Scientist: The target is an actinomycete 4'-phosphopantetheinyl transferase: MIRRVLPPGVEVAERTGPPLPAPLHPSEEAGVADAVPARRAEYAAVRECARTALRRLGLGDAAVPAGPDRAPMWPAGIVGSMTHVDGYRAAAVGRVDAWVGIGIDAEVHAPLPPGVATLVLSQDERSALARTRPGLCLDRVLFSAKESVYKVWYPVTRSWLGFEDVDVRLGDGSFVARLGRPGLGTDVLHGRWAVGDGLVVTAIALARDVSATP

The starting minibinder is: MSKIEEFKEALKKADTKKDVLKILDEFADSPEDALIKWAYGRSVPVALLYAINPEEAKKEKKELLDKIEKAENS

Backbone model:
Amino acid sequence: MIRRVLPPGVEVAERTGPPLPAPLHPSEEAGVADAVPARRAEYAAVRECARTALRRLGLGDAAVPAGPDRAPMWPAGIVGSMTHVDGYRAAAVGRVDAWVGIGIDAEVHAPLPPGVATLVLSQDERSALARTRPGLCLDRVLFSAKESVYKVWYPVTRSWLGFEDVDVRLGDGSFVARLGRPGLGTDVLHGRWAVGDGLVVTAIALARDVSATP
Amino acid sequence: MSKIEEFKEALKKADTKKDVLKILDEFADSPEDALIKWAYGRSVPVALLYAINPEEAKKEKKELLDKIEKAENS
């Protein structure tokens, strides 16, 4: 799923089914010391995906502990993102010399509850989705796209970004997100989306501007 | 009590960065529940703000709680 929506040069691992037991690095244990069993199980399973993706990038068996803000601490020189939903988890990683940030999100493919749609979608975005598409919950796709935007935004800025700060326009398997707040070095992000197997997936890989490198 | 009500009650009682982060550690995420997913993710900035400016963090927490209730009643 997520592999289809990420560019070459981003390494991806994903798994369906229940969370399987997986070992944690000692530095990762602190992030789940007080976690309920379900959270611990998924935490370990998604980190096994992260290790698989890091191996494909050539980094061996690296730890990805949770930081003081619960965001993942990727190895030096790496950006990445992890996501899960019941029965699915994925990790995507890339090198900082190629990527400013990577954001991924997986959702159940179902309509948003009306209260959540009001919270997440602007009137303009709701109007743009007015066309009927049998079998597609485009409101959920938009929500997932904004979650992927935040996953790029937050590691760089360490600040708030509300749904009202992001305007998303969907294409056929693509989206453009316009940011109403500065801090990322761009006000436009490009992403991709897909629906299949009862899931929505979205992804952003923000390429580094090599012209800005000293 | 529903998961979102449990989350709201825990968040109302939180007064420090540690309190909010404990909610995030102990409260199982529910990625299928879009409101909980949103609220969980937006509690991280509130937690960080408590360490810097507790009065502003209380304001942001109240705004978060108000948005949750608004979304529930829609």

Colleague: Every structure and binding outcome here is computed rather than measured.

Scientist: Would Trp38Phe in the binder be expected to raise or lower binding?

Colleague: Neither, by prediction, so the starting design remains the current lead. Both rings rest against the target's Leu119 and Phe163, which suggests the smaller aromatic covers this hydrophobic patch adequately.

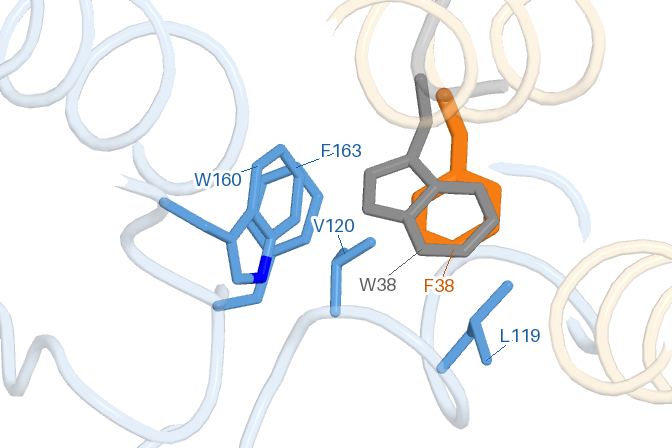
Trp38Phe near the target's Leu119 and Phe163, with the old side chain gray, the new one orange and target residues blue. The close-ups each come from a single predicted structure, whose polar contacts are dashed; the text follows the consensus of the predictions, so the two can differ.

Scientist: Do Lys17Gln, Val44Met and Leu48Tyr together strengthen or weaken the modelled complex?

Colleague: They are predicted to strengthen it, and all carry forward. In the binder's third helix, Val44 only grazes the target's Tyr154, whereas the longer methionine settles against it. Position 48 trades Tyr154 for the target's Arg158, and position 17 stays marginal. Better coverage may explain the gain, but no single mutation can take the credit.

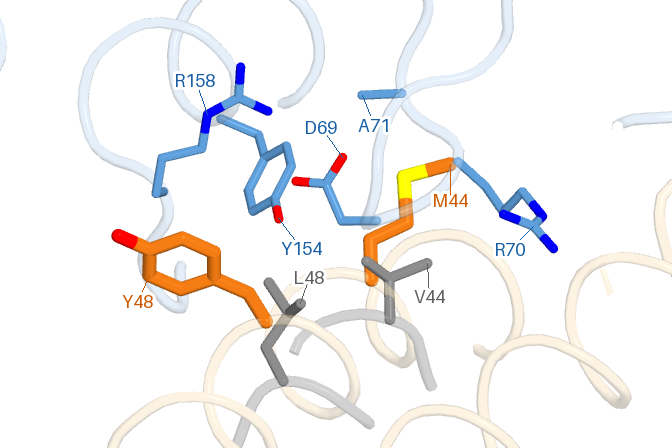
Val44Met and Leu48Tyr with the target's Tyr154 and Arg158.

Scientist: With Leu64Tyr, would predicted binding suffer?

Colleague: Yes, it is expected to suffer severely, so leucine stays. From the fourth helix, Leu64 lies against the target's Trp160. With tyrosine, no reliable bound arrangement emerges. The larger ring may not fit, though there are no new contacts to confirm that.

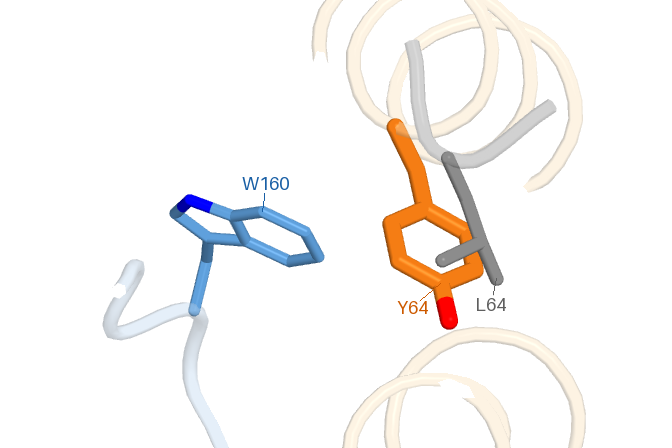
Leu64Tyr beside the target's Trp160.

Scientist: Would Leu24Glu be expected to raise or lower binding relative to the current lead?

Colleague: It is predicted to lower it sharply, so it is dropped. Leu24, in the second helix, leans on the target's Arg70, which glutamate hardly reaches. Opposite charges look attractive, but no salt bridge forms, and the nonpolar contact seems to be what matters.

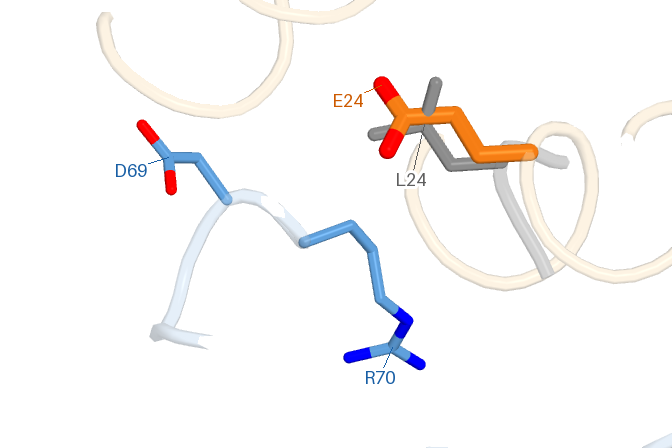
Leu24Glu near the target's Asp69 and Arg70.

Scientist: Do Gly41Val and Glu60Asp strengthen or weaken the modelled complex?

Colleague: They weaken it in the prediction, and neither is kept. The backbone of the binder's Gly41 hydrogen-bonds to the target's Tyr150, and valine replaces that bond with side-chain contact. Asp60 loses touch with the target's Trp160, and the binder's Arg42 and Met44 also lose contacts. Valine may hold the helix away, but this round cannot separate the mutations.

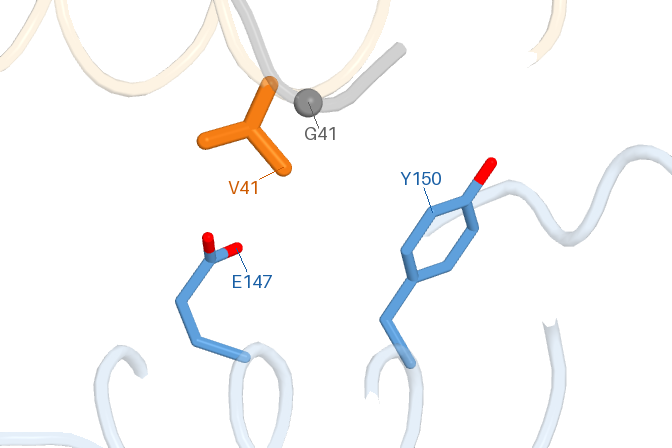
Gly41Val with the target's Glu147 and Tyr150.

Scientist: Would computed binding suffer with Glu63Arg?

Colleague: No, predicted binding improves, making this the current lead. Glu63, in the fourth helix, has no lasting contact, while arginine reaches the target's Trp160. Lying against that ring apparently outweighs the repulsion from the target's nearby Arg181. The binder's Asp29 also gains a hydrogen bond to the target's His84.

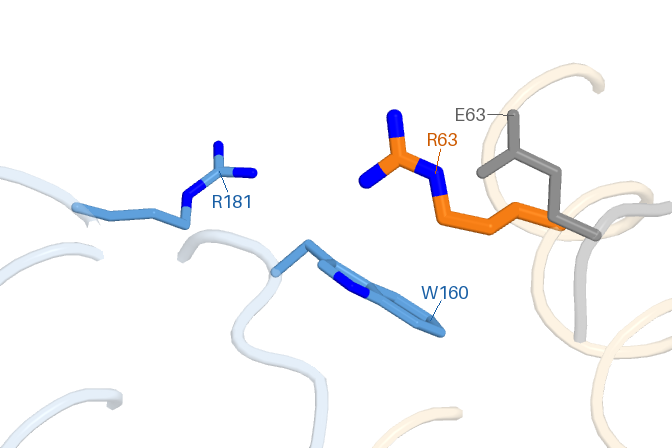
Glu63Arg with the target's Trp160 and Arg181.

Scientist: Would Pro31Leu, Arg42Leu and Arg63Gln be expected to raise or lower binding?

Colleague: They are predicted to lower it greatly, so all are discarded. The binder's loop residue Pro31 sits against the target's His84 and Val85, and leucine lets go of both. Leu42 still meets the target's Tyr150 and Trp160, but lacks arginine's salt bridge to Glu147 and hydrogen bond to the Leu161 backbone. Gln63 keeps the Trp160 contact. The losses at 31 and 42 are both plausible causes.

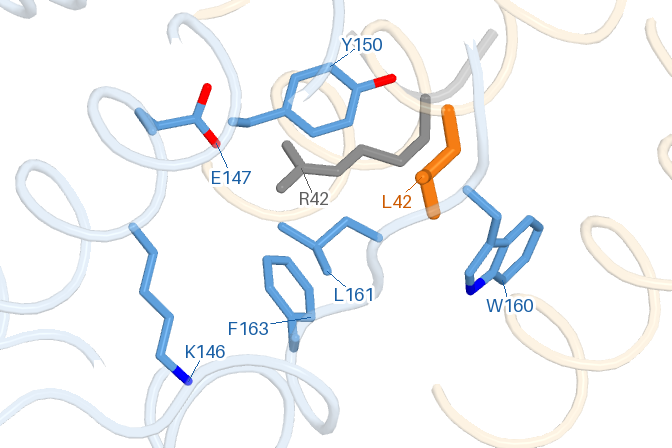
Arg42Leu among the target's Glu147, Tyr150, Trp160 and Leu161.

Scientist: Is Glu60Asn predicted to strengthen or weaken the complex?

Colleague: It strengthens the modelled complex and joins the current lead. Both side chains merely brush the target's Trp160, and the binder's Gln17 loses a hydrogen bond to the target's Pro68 backbone, so the contacts don't explain the gain.

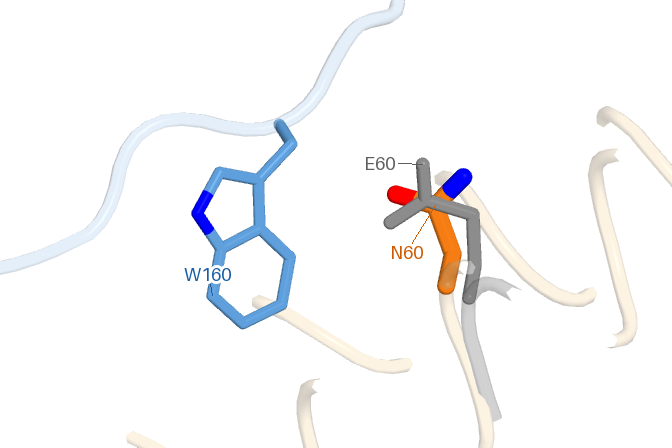
Glu60Asn near the target's Trp160.

Scientist: If Leu35Phe and Arg42Val were made, would binding be expected to suffer?

Colleague: Yes, the predicted loss is large, and neither stays. Leu35 lightly touches the target's Val116 and Leu119, while phenylalanine finds no stable partner. Val42 meets the target's Phe163 but gives up all of arginine's contacts. Losing those polar anchors probably hurts, though Phe35 may share the blame.

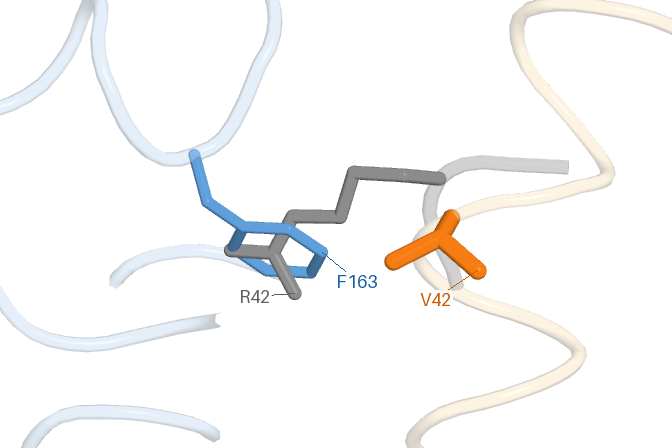
Arg42Val near the target's Phe163, with the old binder laid onto the new pose.

Scientist: Is Met44Asn predicted to raise or lower binding?

Colleague: It is expected to lower it, so methionine stays. Met44 contacts the target's Ala71 and Tyr154, and its backbone hydrogen-bonds to that tyrosine. Asparagine still touches Tyr154 and bonds to the target's Asp69 backbone, but loses the other interactions. The new hydrogen bond apparently cannot compensate.

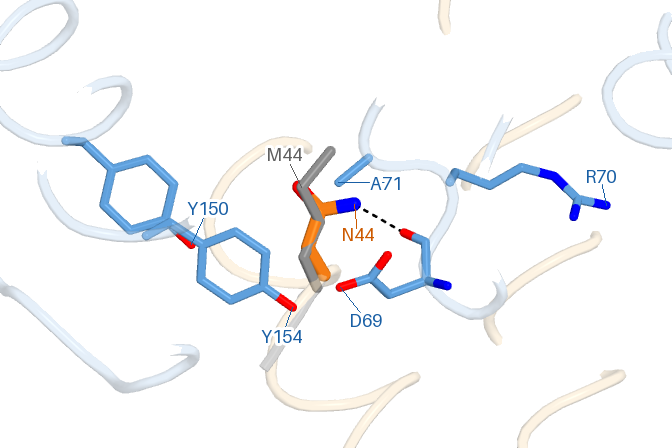
Met44Asn with the target's Asp69, Ala71 and Tyr154.

Scientist: Do Glu32Asp, Leu35Pro and Pro45Ile strengthen or weaken the modelled complex?

Colleague: They weaken it greatly in the prediction, and all are dropped. The shorter Asp32 keeps a hydrogen bond to the target's Asp86 backbone but shifts from Val85 to Val108. Pro35 meets the target's Val116, and Ile45 retains proline's partners, Tyr154 and Ser159. Proline at 35 could distort the third helix, but these contacts identify no clear cause.

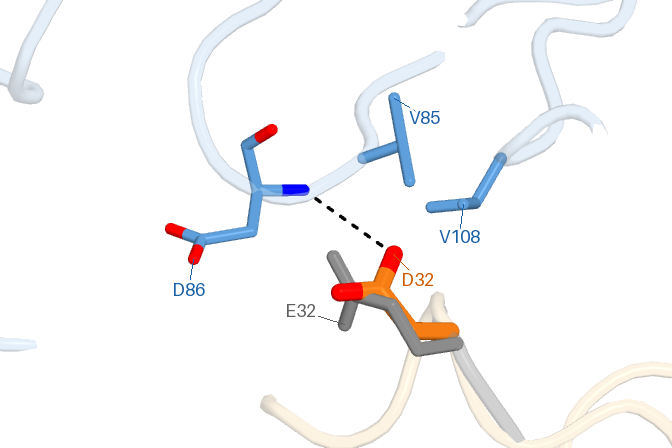
Glu32Asp with the target's Val85, Asp86 and Val108.

Scientist: Would predicted binding suffer with Ala34Val and Pro45Leu?

Colleague: No, it is expected to improve, and both enter the current lead. Ala34 reaches only the target's Phe143, while valine also meets Leu112, Pro113 and Val116. Leu45 adds the target's Arg158 and Trp160 to Tyr154 and Ser159. Both seem to fill spare room along the third helix, though their separate contributions are unknown.

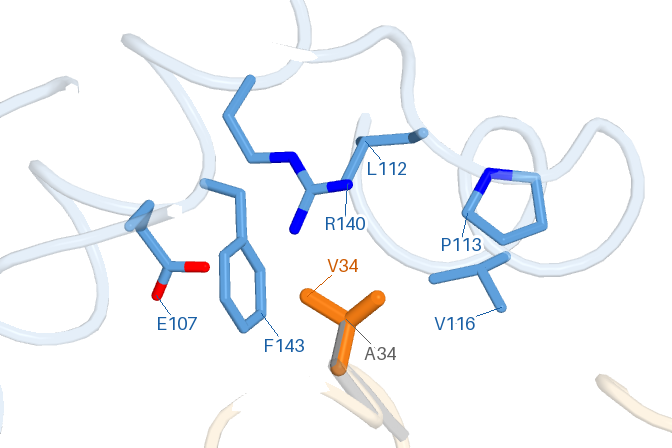
Ala34Val among the target's Leu112, Pro113, Val116 and Phe143.

Scientist: Would Arg63Lys be expected to raise or lower binding?

Colleague: It leaves predicted binding about the same, so arginine stays. Lysine also lies against the target's Trp160 near Arg181, suggesting that either long, positive side chain serves.

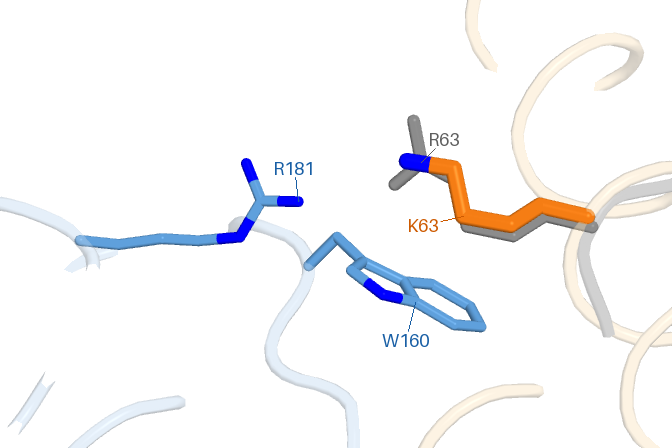
Arg63Lys with the target's Trp160 and Arg181.

Scientist: Does Val34Pro strengthen or weaken the modelled complex?

Colleague: Neither, by prediction, and valine is retained. Proline meets the same target residues, Leu112, Pro113, Val116 and Phe143. It is similarly compact and nonpolar, and is probably tolerated because this position is near the start of the helix.

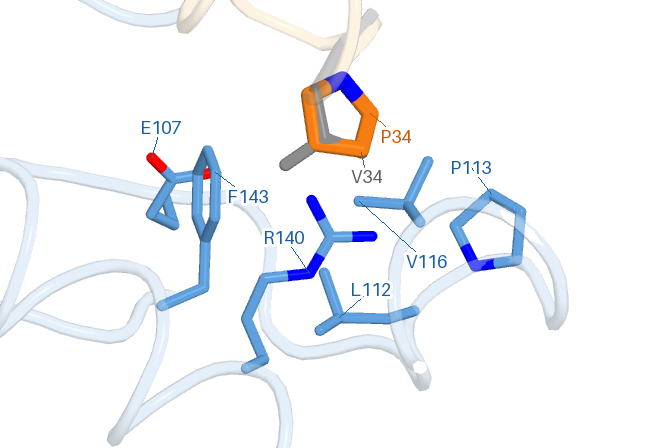
Val34Pro among the target's Leu112, Pro113, Val116 and Phe143.

Scientist: With Arg42Glu, would binding be expected to suffer?

Colleague: Yes, predicted binding falls, so arginine stays. Glutamate still lies against the target's Tyr150 and Trp160, and even hydrogen-bonds to the tyrosine. But like leucine and valine, it loses the Glu147 salt bridge and the bond to the Leu161 backbone. This lone mutation is the clearest sign that those interactions matter.

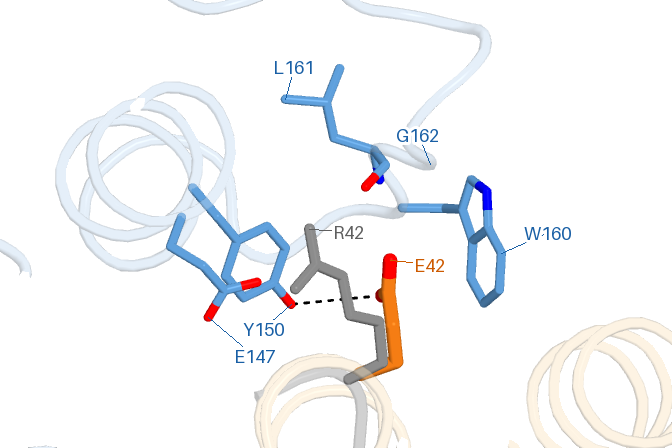
Arg42Glu among the target's Glu147, Tyr150, Trp160 and Leu161.

Scientist: Which design comes out best overall?

Colleague: The one carrying Lys17Gln, Ala34Val, Val44Met, Pro45Leu, Leu48Tyr, Glu60Asn and Glu63Arg. It is predicted to bind far better than the start, with a confidently modelled interface: MSKIEEFKEALKKADTQKDVLKILDEFADSPEDVLIKWAYGRSMLVAYLYAINPEEAKKNKKRLLDKIEKAENS

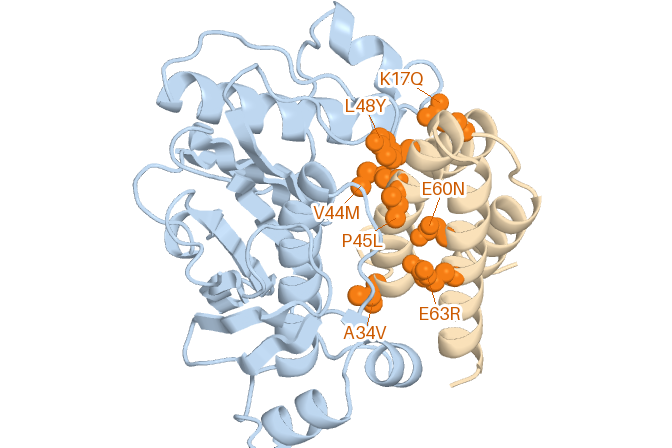
The whole final complex, with the target pale blue, the binder pale orange and side chains that differ from the start as orange spheres.

Scientist: So what does this target want from a binder?

Colleague: The predictions favor a third helix that combines positive anchors with nonpolar coverage. The binder's Arg42 pairs with the target's Glu147 and bonds to its Leu161 backbone. Lys37 pairs with the target's Asp105 and Glu107, though no round varies it. Around those anchors, the favored binder residues are compact valine or proline at 34, an aromatic at 38, and methionine, leucine and tyrosine at 44, 45 and 48, covering the target's Tyr154 to Trp160 region.

On the flanks, they favor the binder's Leu24 against the target's Arg70, and Leu64 plus arginine or lysine at 63 against its Trp160. Asparagine at 60 is favored for unclear reasons.

They argue against glutamate at binder positions 24 or 42, asparagine at 44 and tyrosine at 64. Keeping Pro31, Glu32, Leu35 and Gly41 also looks prudent, although their replacements appear only in combinations.